# Tuning a minibinder against a fungal RlpA-like barrel

The target was an RlpA-like double-psi beta-barrel domain-containing protein from Agaricomycetes incertae sedis, and the binder was an 83-residue miniprotein.

Target sequence: MVALTRFAALVSVFTVGSALATPASVVRRSYSGEGTLYEPGAGACGFNNHASDLVVAVSYDMFGAGNNPTNNPICGKEVTVSFQGKSVTAKVMDRCAACNVDDLDLSPGAFQQLADPSLERIAITWDFA

Starting binder: GRLSLAEQRRLAEEVRAEIARSGGERSDWRAVAERVAERVRDPERRARARRRLDAAIDDAERDPYYGARDPRIVRMIVQAVAR

The two are predicted to dock like this:
């Protein structure tokens, strides 16, 4: 009369795979519009820009409403503008009253990196950098 | 069509002169914009410029950060006409 015991504990290590879903990639849409040549100056963002600066003006709709345009978060944002295989990066520094939603006014400095300035108007694609 | 860069520069000087002649008050901006729009010879471009100026001046009049002789008003008027 003696009870004897016991072997073996199988230790199963369950790895609980918590696959945290990776957020879906943010898909940024390219904009398509007209790029036009403009003379920079005192702009909505509160700077006085020059023709040689790499700057753009966006539509009023793209710029957005606010009390003080110099504080608009779009001010100073970079955009990459493309035309026929060429591209340039420029900063948003102004708004354009005559622009359709996706149009840009381009400084001469920015424009000349895409096309001959004598064209004055080109079909562009662009996106925020 | 669109104004050339040289035409935009000349228009900016004309807009500055119109503002100077107007007494330089914020209440004068609409009259200045209308006088500038009247100079656009092509009727379709003139009508577009007027619509753009009406909207842009309405917006600027509501913005307390635009000074009466704010140089940004010059750019705004030129852009409304230039396209």
């Amino acid at each position: 009369m003696v009870a004897l015991t016991r072997f073996a504990a199988l230790v199963s290590v369950f790895t609980v795979g918590s696959a945290l879903a990776t957020p879906a990639s943010v898909v940024r849409r390219s904009y398509s519009g007209e790029g036009t040549l403009y003379e920079p100056g005192a702009g909505a963002c509160g700077f006085n820009n020059h023709a040689s600066d790499l700057v753009v003006a966006v539509s009023y709709d793209m710029f957005g409403a606010g009390n003080n345009p110099t504080n608009n978060p779009i001010c100073g944002k970079e955009v990459t503008v493309s035309f026929q295989g060429k591209s340039v990066t420029a900063k948003v520094m102004d708004r354009c009253a005559a622009c359709n939603v996706d149009d840009l006014d381009l400084s001469p400095g920015a424009f000349q990196q895409l096309a001959d300035p004598s064209l004055e108007r080109i079909a562009i694609t662009w996106d925020f950098a | 069509g669109r104004l050339s860069l040289a035409e935009q520069r000349r228009l900016a000087e004309e807009v500055r002169a119109e503002i100077a002649r107007s007494g330089g008050e914020r209440s004068d901006w609409r009259a200045v914009a209308e006088r500038v729009a009247e100079r656009v010879r092509d009727p379709e471009r003139r009508a577009r410029a007027r619509r753009r100026l009406d909207a842009a001046i309405d917006d600027a009049e509501r913005d307390p950060y635009y000074g009466a002789r704010d140089p940004r008003i010059v750019r705004m008027i030129v852009q409304a006409v230039a396209r």

Every structure and outcome here was computed, so each is a prediction from a modelled interface and none is a measurement.

The site combined strands and loops. One edge ran from the target's Glu34 through Leu37, Tyr38 and Glu39 into a small-residue loop around Ala42. Nearby lay Asp94 to Cys99, the acidic Asp103 and Asp105, and Arg121, with Asn67 to Pro69 forming another patch. The binder met this surface with helices 1, 3 and 4, the loop before helix 4, and both ends of its chain.

Each trial made one mutation in the parent sequence, meaning the best design so far, and was compared with it.

## Trial 1: R9I

Arg9, in the binder's helix 1, lay against the target's Glu39 and formed a salt bridge with it. Replacing it with isoleucine left the predicted binding about the same, and the parent sequence stayed. Ile9 still touched Glu39, which suggests that nonpolar contact could stand in for the charge pair.

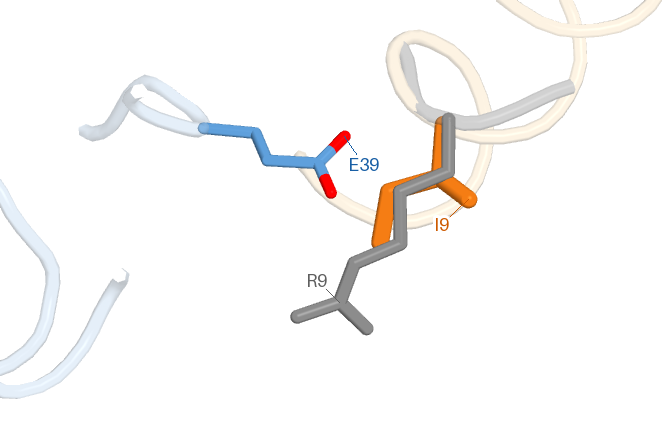
R9I beside Glu39, with the old side chain in gray, the new one in orange and target residues in blue. Here and below, any dashes link polar atoms that lie close in one sampled model; the description keeps to bonds found in a majority of the models.

## Trial 2: P71F

The binder's Pro71, early in helix 4, rested on the target's Ala42. Phenylalanine here was predicted to destabilize the complex and was discarded. Despite its size, Phe71 only grazed Ala42. Proline's compact, rigid ring probably suited both the start of the helix and this small contact.

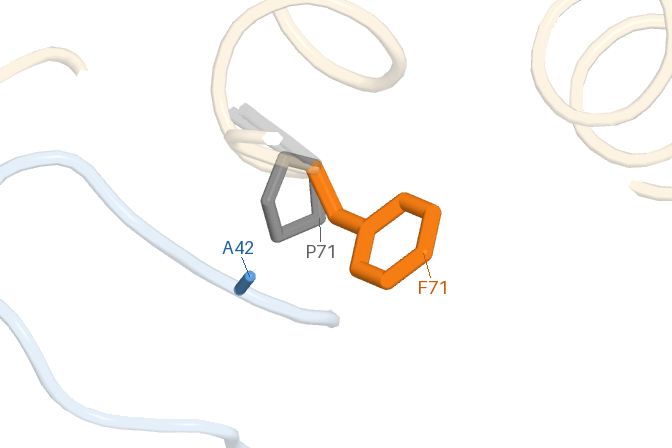
P71F with the target's Ala42.

## Trial 3: R72P

Next along helix 4, Arg72 lay across the target's Ala42 and Gly43. With proline in its place, the modelled interface deteriorated, so arginine stayed. Pro72 scarcely reached Ala42, the binder's Pro71 lost its own contact there, and its Tyr66 lost a hydrogen bond to the target's Arg95. A long side chain seemed necessary to cover this loop.

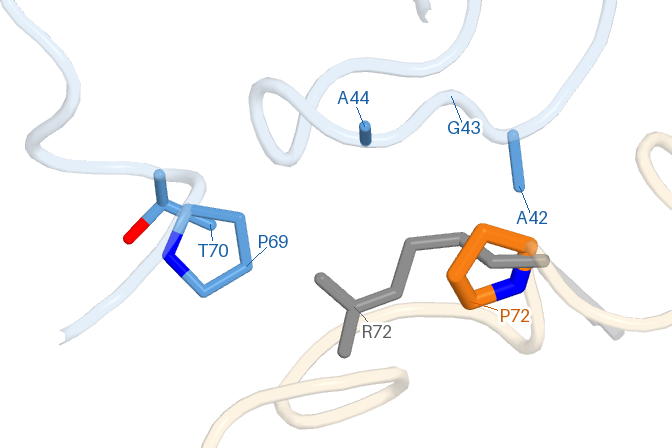
R72P near the target's Ala42, Gly43 and Ala44.

## Trial 4: L5G

Leu5, in the binder's helix 1, nestled against the target's Leu37, Tyr38 and Glu39. The glycine variant was a far poorer predicted binder and was dropped. It could not be placed reliably on the target, so there were no new contacts to interpret. Removing the side chain probably took away a hydrophobic anchor.

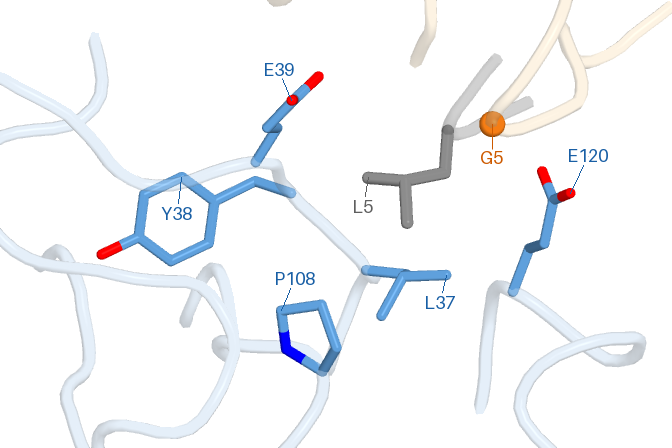
L5G with the target's Leu37, Tyr38, Glu39 and Pro108.

## Trial 5: R2F

In the binder's N-terminal loop, Arg2 touched the target's Thr36 and Arg121, hydrogen-bonded to the Leu37 backbone and paired with Asp105. Phenylalanine made little difference to the prediction and was not adopted. Phe2 kept only the Arg121 contact, while the binder's Leu5 gained the target's Pro108. Arginine's polar bonds apparently brought little net benefit.

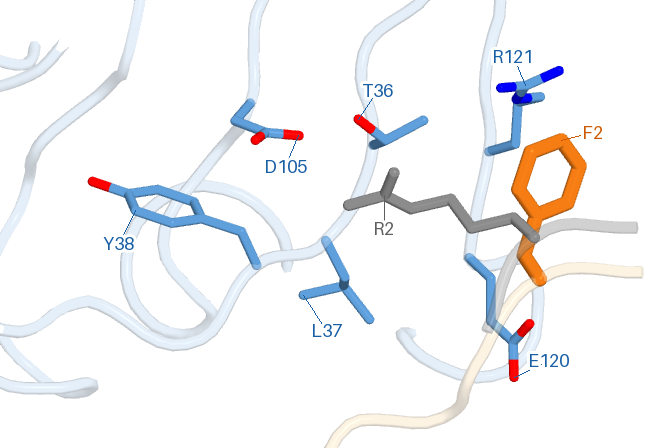
R2F among the target's Thr36, Leu37, Asp105 and Arg121.

## Trial 6: L5K

This mutation put lysine in place of the binder's Leu5, which sat on the target's Leu37, Tyr38 and Glu39. It was predicted to destabilize the complex severely, and leucine remained. Again, no dependable binding arrangement emerged. Although lysine might have paired with Glu39, the glycine and lysine results together suggest that this spot needed nonpolar bulk.

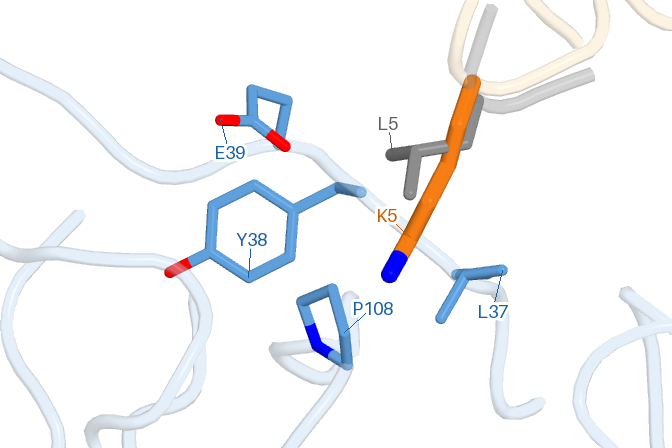
L5K, laid onto the earlier design's pose, with the target's Leu37, Tyr38, Glu39 and Pro108.

## Trial 7: Q8E

Gln8, in the binder's helix 1, hydrogen-bonded to the backbone of the target's Leu37. Changing it to glutamate gave a poorer predicted binder, which was set aside. Glu8 made no lasting contact, and the binder's Leu5 lost touch with the target's Glu39. Glutamine's amide can donate a hydrogen bond to a backbone carbonyl, whereas charged glutamate cannot, and Glu39 may also have repelled it.

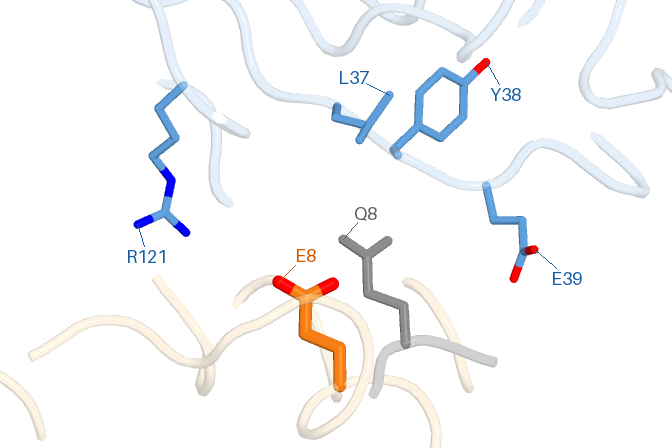
Q8E beside the target's Leu37, Tyr38 and Glu39.

## Trial 8: R2I

Isoleucine replaced the binder's Arg2, which had contacted the target's Thr36, Leu37, Asp105 and Arg121. The modelled interface improved, and this variant became the parent sequence. Ile2 touched only Arg121. The binder's Leu5 gained Pro108, and its Gln8 gained a hydrogen bond to the Glu39 backbone. A smaller, branched residue may have let helix 1 settle more closely. Removing a positive charge near Arg121 could not be the whole reason, since phenylalanine had done that too.

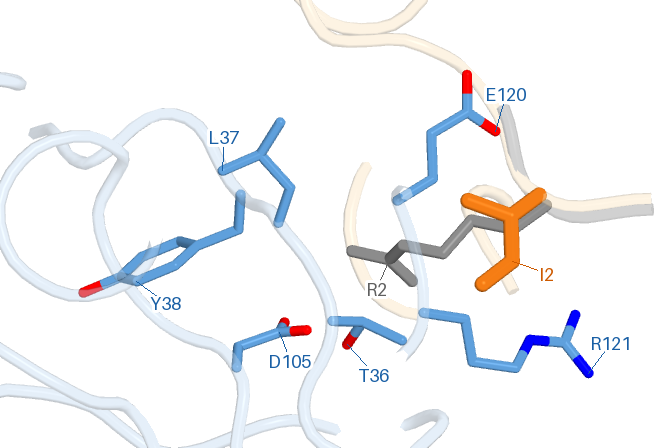
R2I among the target's Thr36, Leu37, Asp105 and Arg121.

## Trial 9: R83S

The binder's C-terminal Arg83 formed salt bridges with the target's Asp103 and Asp105, hydrogen-bonded to Thr36 and the Glu34 backbone, and lay against Ala98 and Cys99. With serine, the modelled interface deteriorated sharply, and the mutation was rejected. Ser83 touched only Ala98, and the binder's helix 3 lost contacts with the target's Tyr60 and Ala98. Serine presumably lacked both the reach and the charge for this acidic patch.

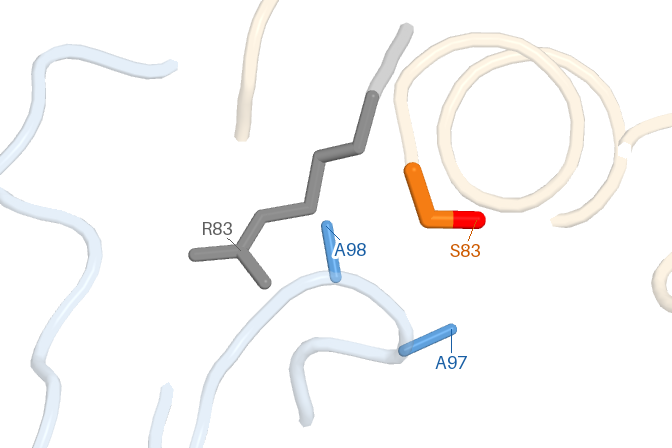
R83S, with the old binder laid onto the new pose, near the target's Ala97 and Ala98.

## Trial 10: P71M

The binder's Pro71, still on the target's Ala42, was changed to methionine. Predicted binding weakened, so proline was retained. Met71 hardly met Ala42, and the binder's Tyr66 and Gln79 lost contacts with the target's Pro69 and Arg95, respectively, though new backbone hydrogen bonds appeared elsewhere. A flexible chain seemed no better able than an aromatic ring to reproduce proline's fit.

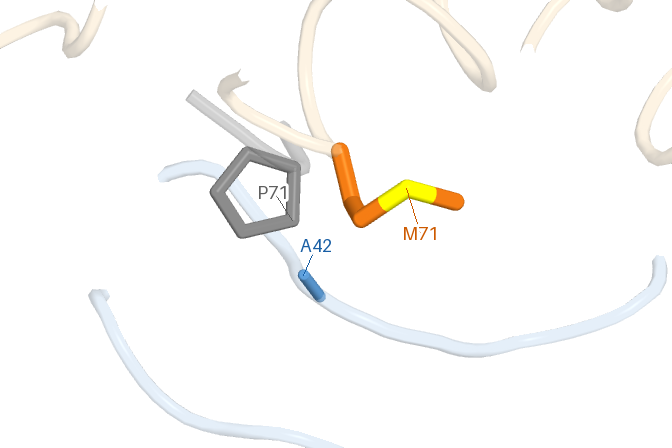
P71M with the target's Ala42.

## Trial 11: R83L

Leucine was tried in place of the binder's Arg83, the partner of the target's Asp103 and Asp105. This was predicted to destabilize the complex and was not carried forward. Leu83 kept contact with Thr36 and Ala98 but formed none of arginine's polar bonds. The setback was smaller than with serine, suggesting that bulk supplied part of arginine's value and its charged tip supplied more.

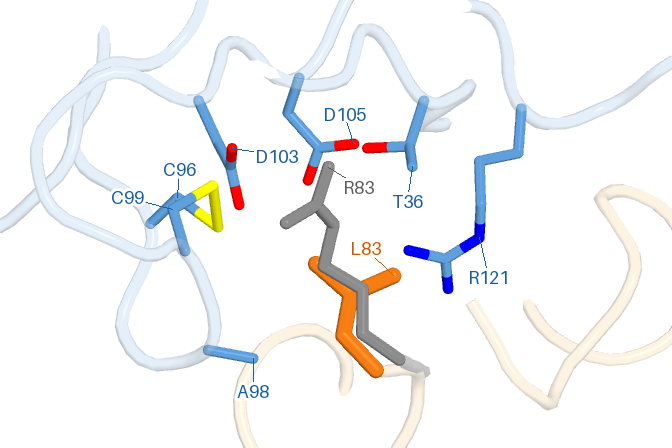
R83L among the target's Thr36, Ala98, Cys99, Asp103 and Asp105.

## Trial 12: Y65H

Tyr65, in the binder's loop before helix 4, leaned on the target's Asn67 and Asn68. Histidine produced a better predicted binder, which became the new parent sequence. His65 rested on Asn68 alone, so added contact did not explain the gain. A smaller polar ring may simply have suited these asparagines.

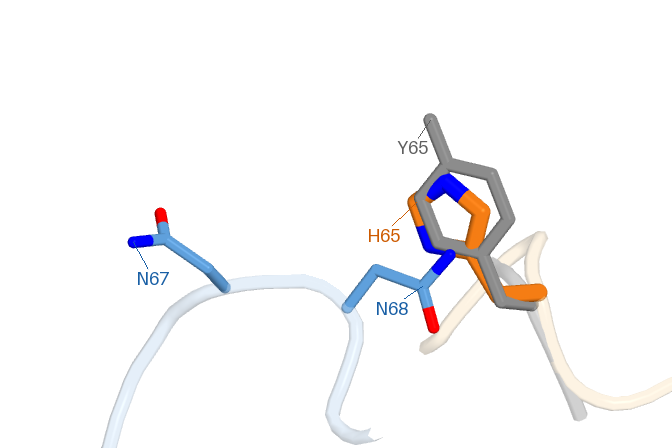
Y65H beside the target's Asn67 and Asn68.

## Trial 13: Q79I

The binder's Gln79, in helix 4, hydrogen-bonded to the target's Asp94 and the Arg95 backbone. After mutation to isoleucine, the modelled interface was essentially no better or worse, and glutamine stayed. Ile79 lay against Tyr38 and Cys96 instead. Hydrophobic packing apparently made up for the lost hydrogen bonds.

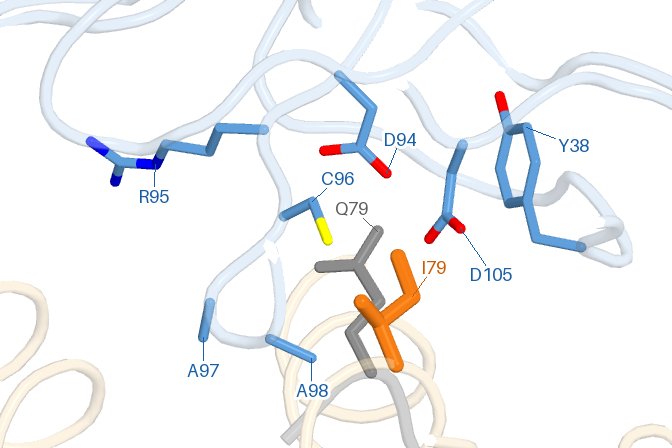
Q79I among the target's Tyr38, Asp94, Arg95 and Cys96.

## Trial 14: I2V

The binder's Ile2, which touched the target's Arg121, was shortened to valine. Predicted binding held roughly level, leaving the parent sequence unchanged. Val2 had no consistent target contact. The earlier gain at this position therefore probably owed more to a compact, branched residue replacing arginine than to touching Arg121.

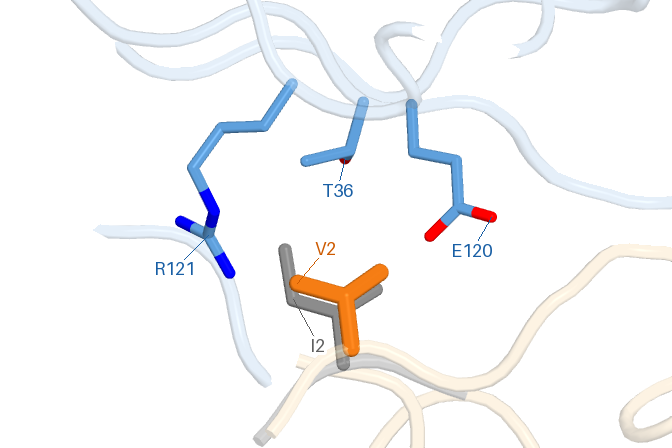
I2V near the target's Thr36, Glu120 and Arg121.

## Trial 15: P71A

Alanine replaced the binder's Pro71 opposite the target's Ala42. The modelled interface deteriorated, and the variant was discarded. Ala71 only brushed Ala42. Since small, flexible and aromatic replacements had all fared worse, proline's ring shape and backbone restraint probably mattered more than size.

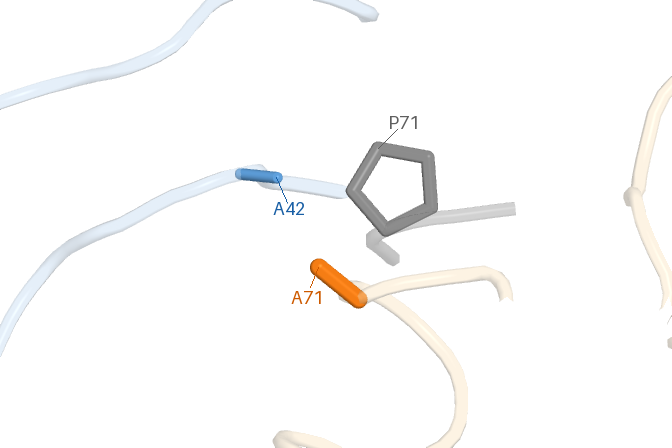
P71A with the target's Ala42.

## Trial 16: R52I

Arg52, in the binder's helix 3, lay on the target's Ala97 and Ala98. Isoleucine was predicted to stabilize the complex and was kept. Ile52 covered the same alanines, while the binder's Arg48 and Gln79 gained hydrogen bonds to the backbones of Ala98 and Ala97, respectively. The binder's Arg83 lost a salt bridge to Glu34. Alanines offer no partner for a charge, so a compact hydrophobic residue probably matched them better and left room for its neighbours.

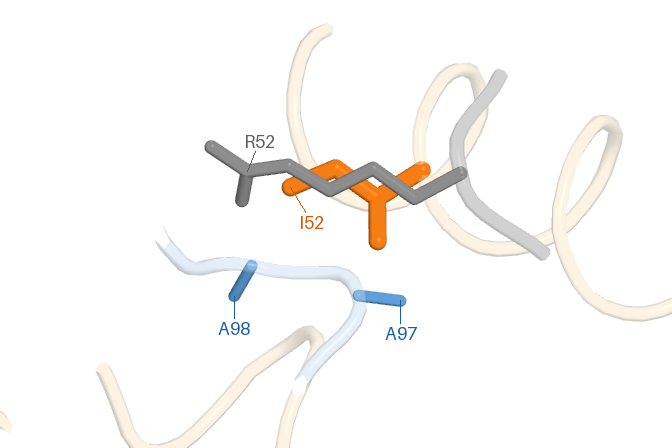
R52I against the target's Ala97 and Ala98.

## The final design

The best design carried R2I, Y65H and R52I. It was a far better predicted binder than the starting sequence, and its interface was modelled with confidence.

Final binder: GILSLAEQRRLAEEVRAEIARSGGERSDWRAVAERVAERVRDPERRARARRILDAAIDDAERDPHYGARDPRIVRMIVQAVAR

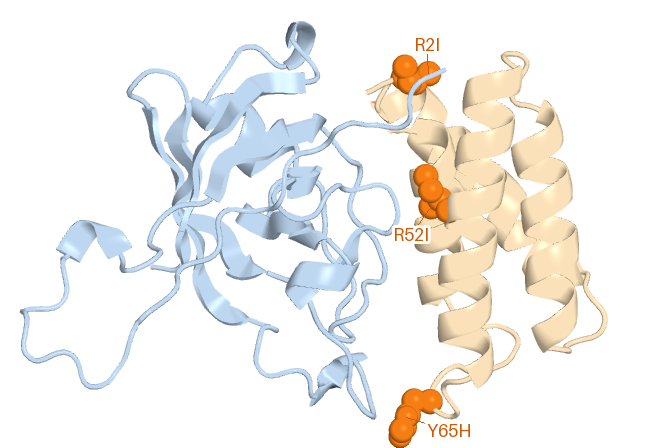
The final complex, with the target in pale blue, the binder in pale orange and the side chains that differ from the start as orange spheres.

## What this target wants

The predictions favor anchoring the binder through Leu5, on the target's Leu37 to Glu39 and Pro108, and through Arg83, whose long, positive side chain reached Asp103 and Asp105. They also favor the binder's Gln8 as a hydrogen-bond partner for the target backbone, and its Pro71 and Arg72 against the Ala42 loop.

Around that core, the modelled gains came from replacing large binder residues with more compact ones: isoleucine or valine at position 2, isoleucine at 52 over the target's alanines, and histidine at 65 beside its asparagines. Positions 9 and 79 accepted isoleucine with no clear predicted change.

The predictions argue against glycine or lysine at binder position 5, a negative charge at 8, replacing the proline at 71, adding one at 72, and a short or uncharged side chain at 83.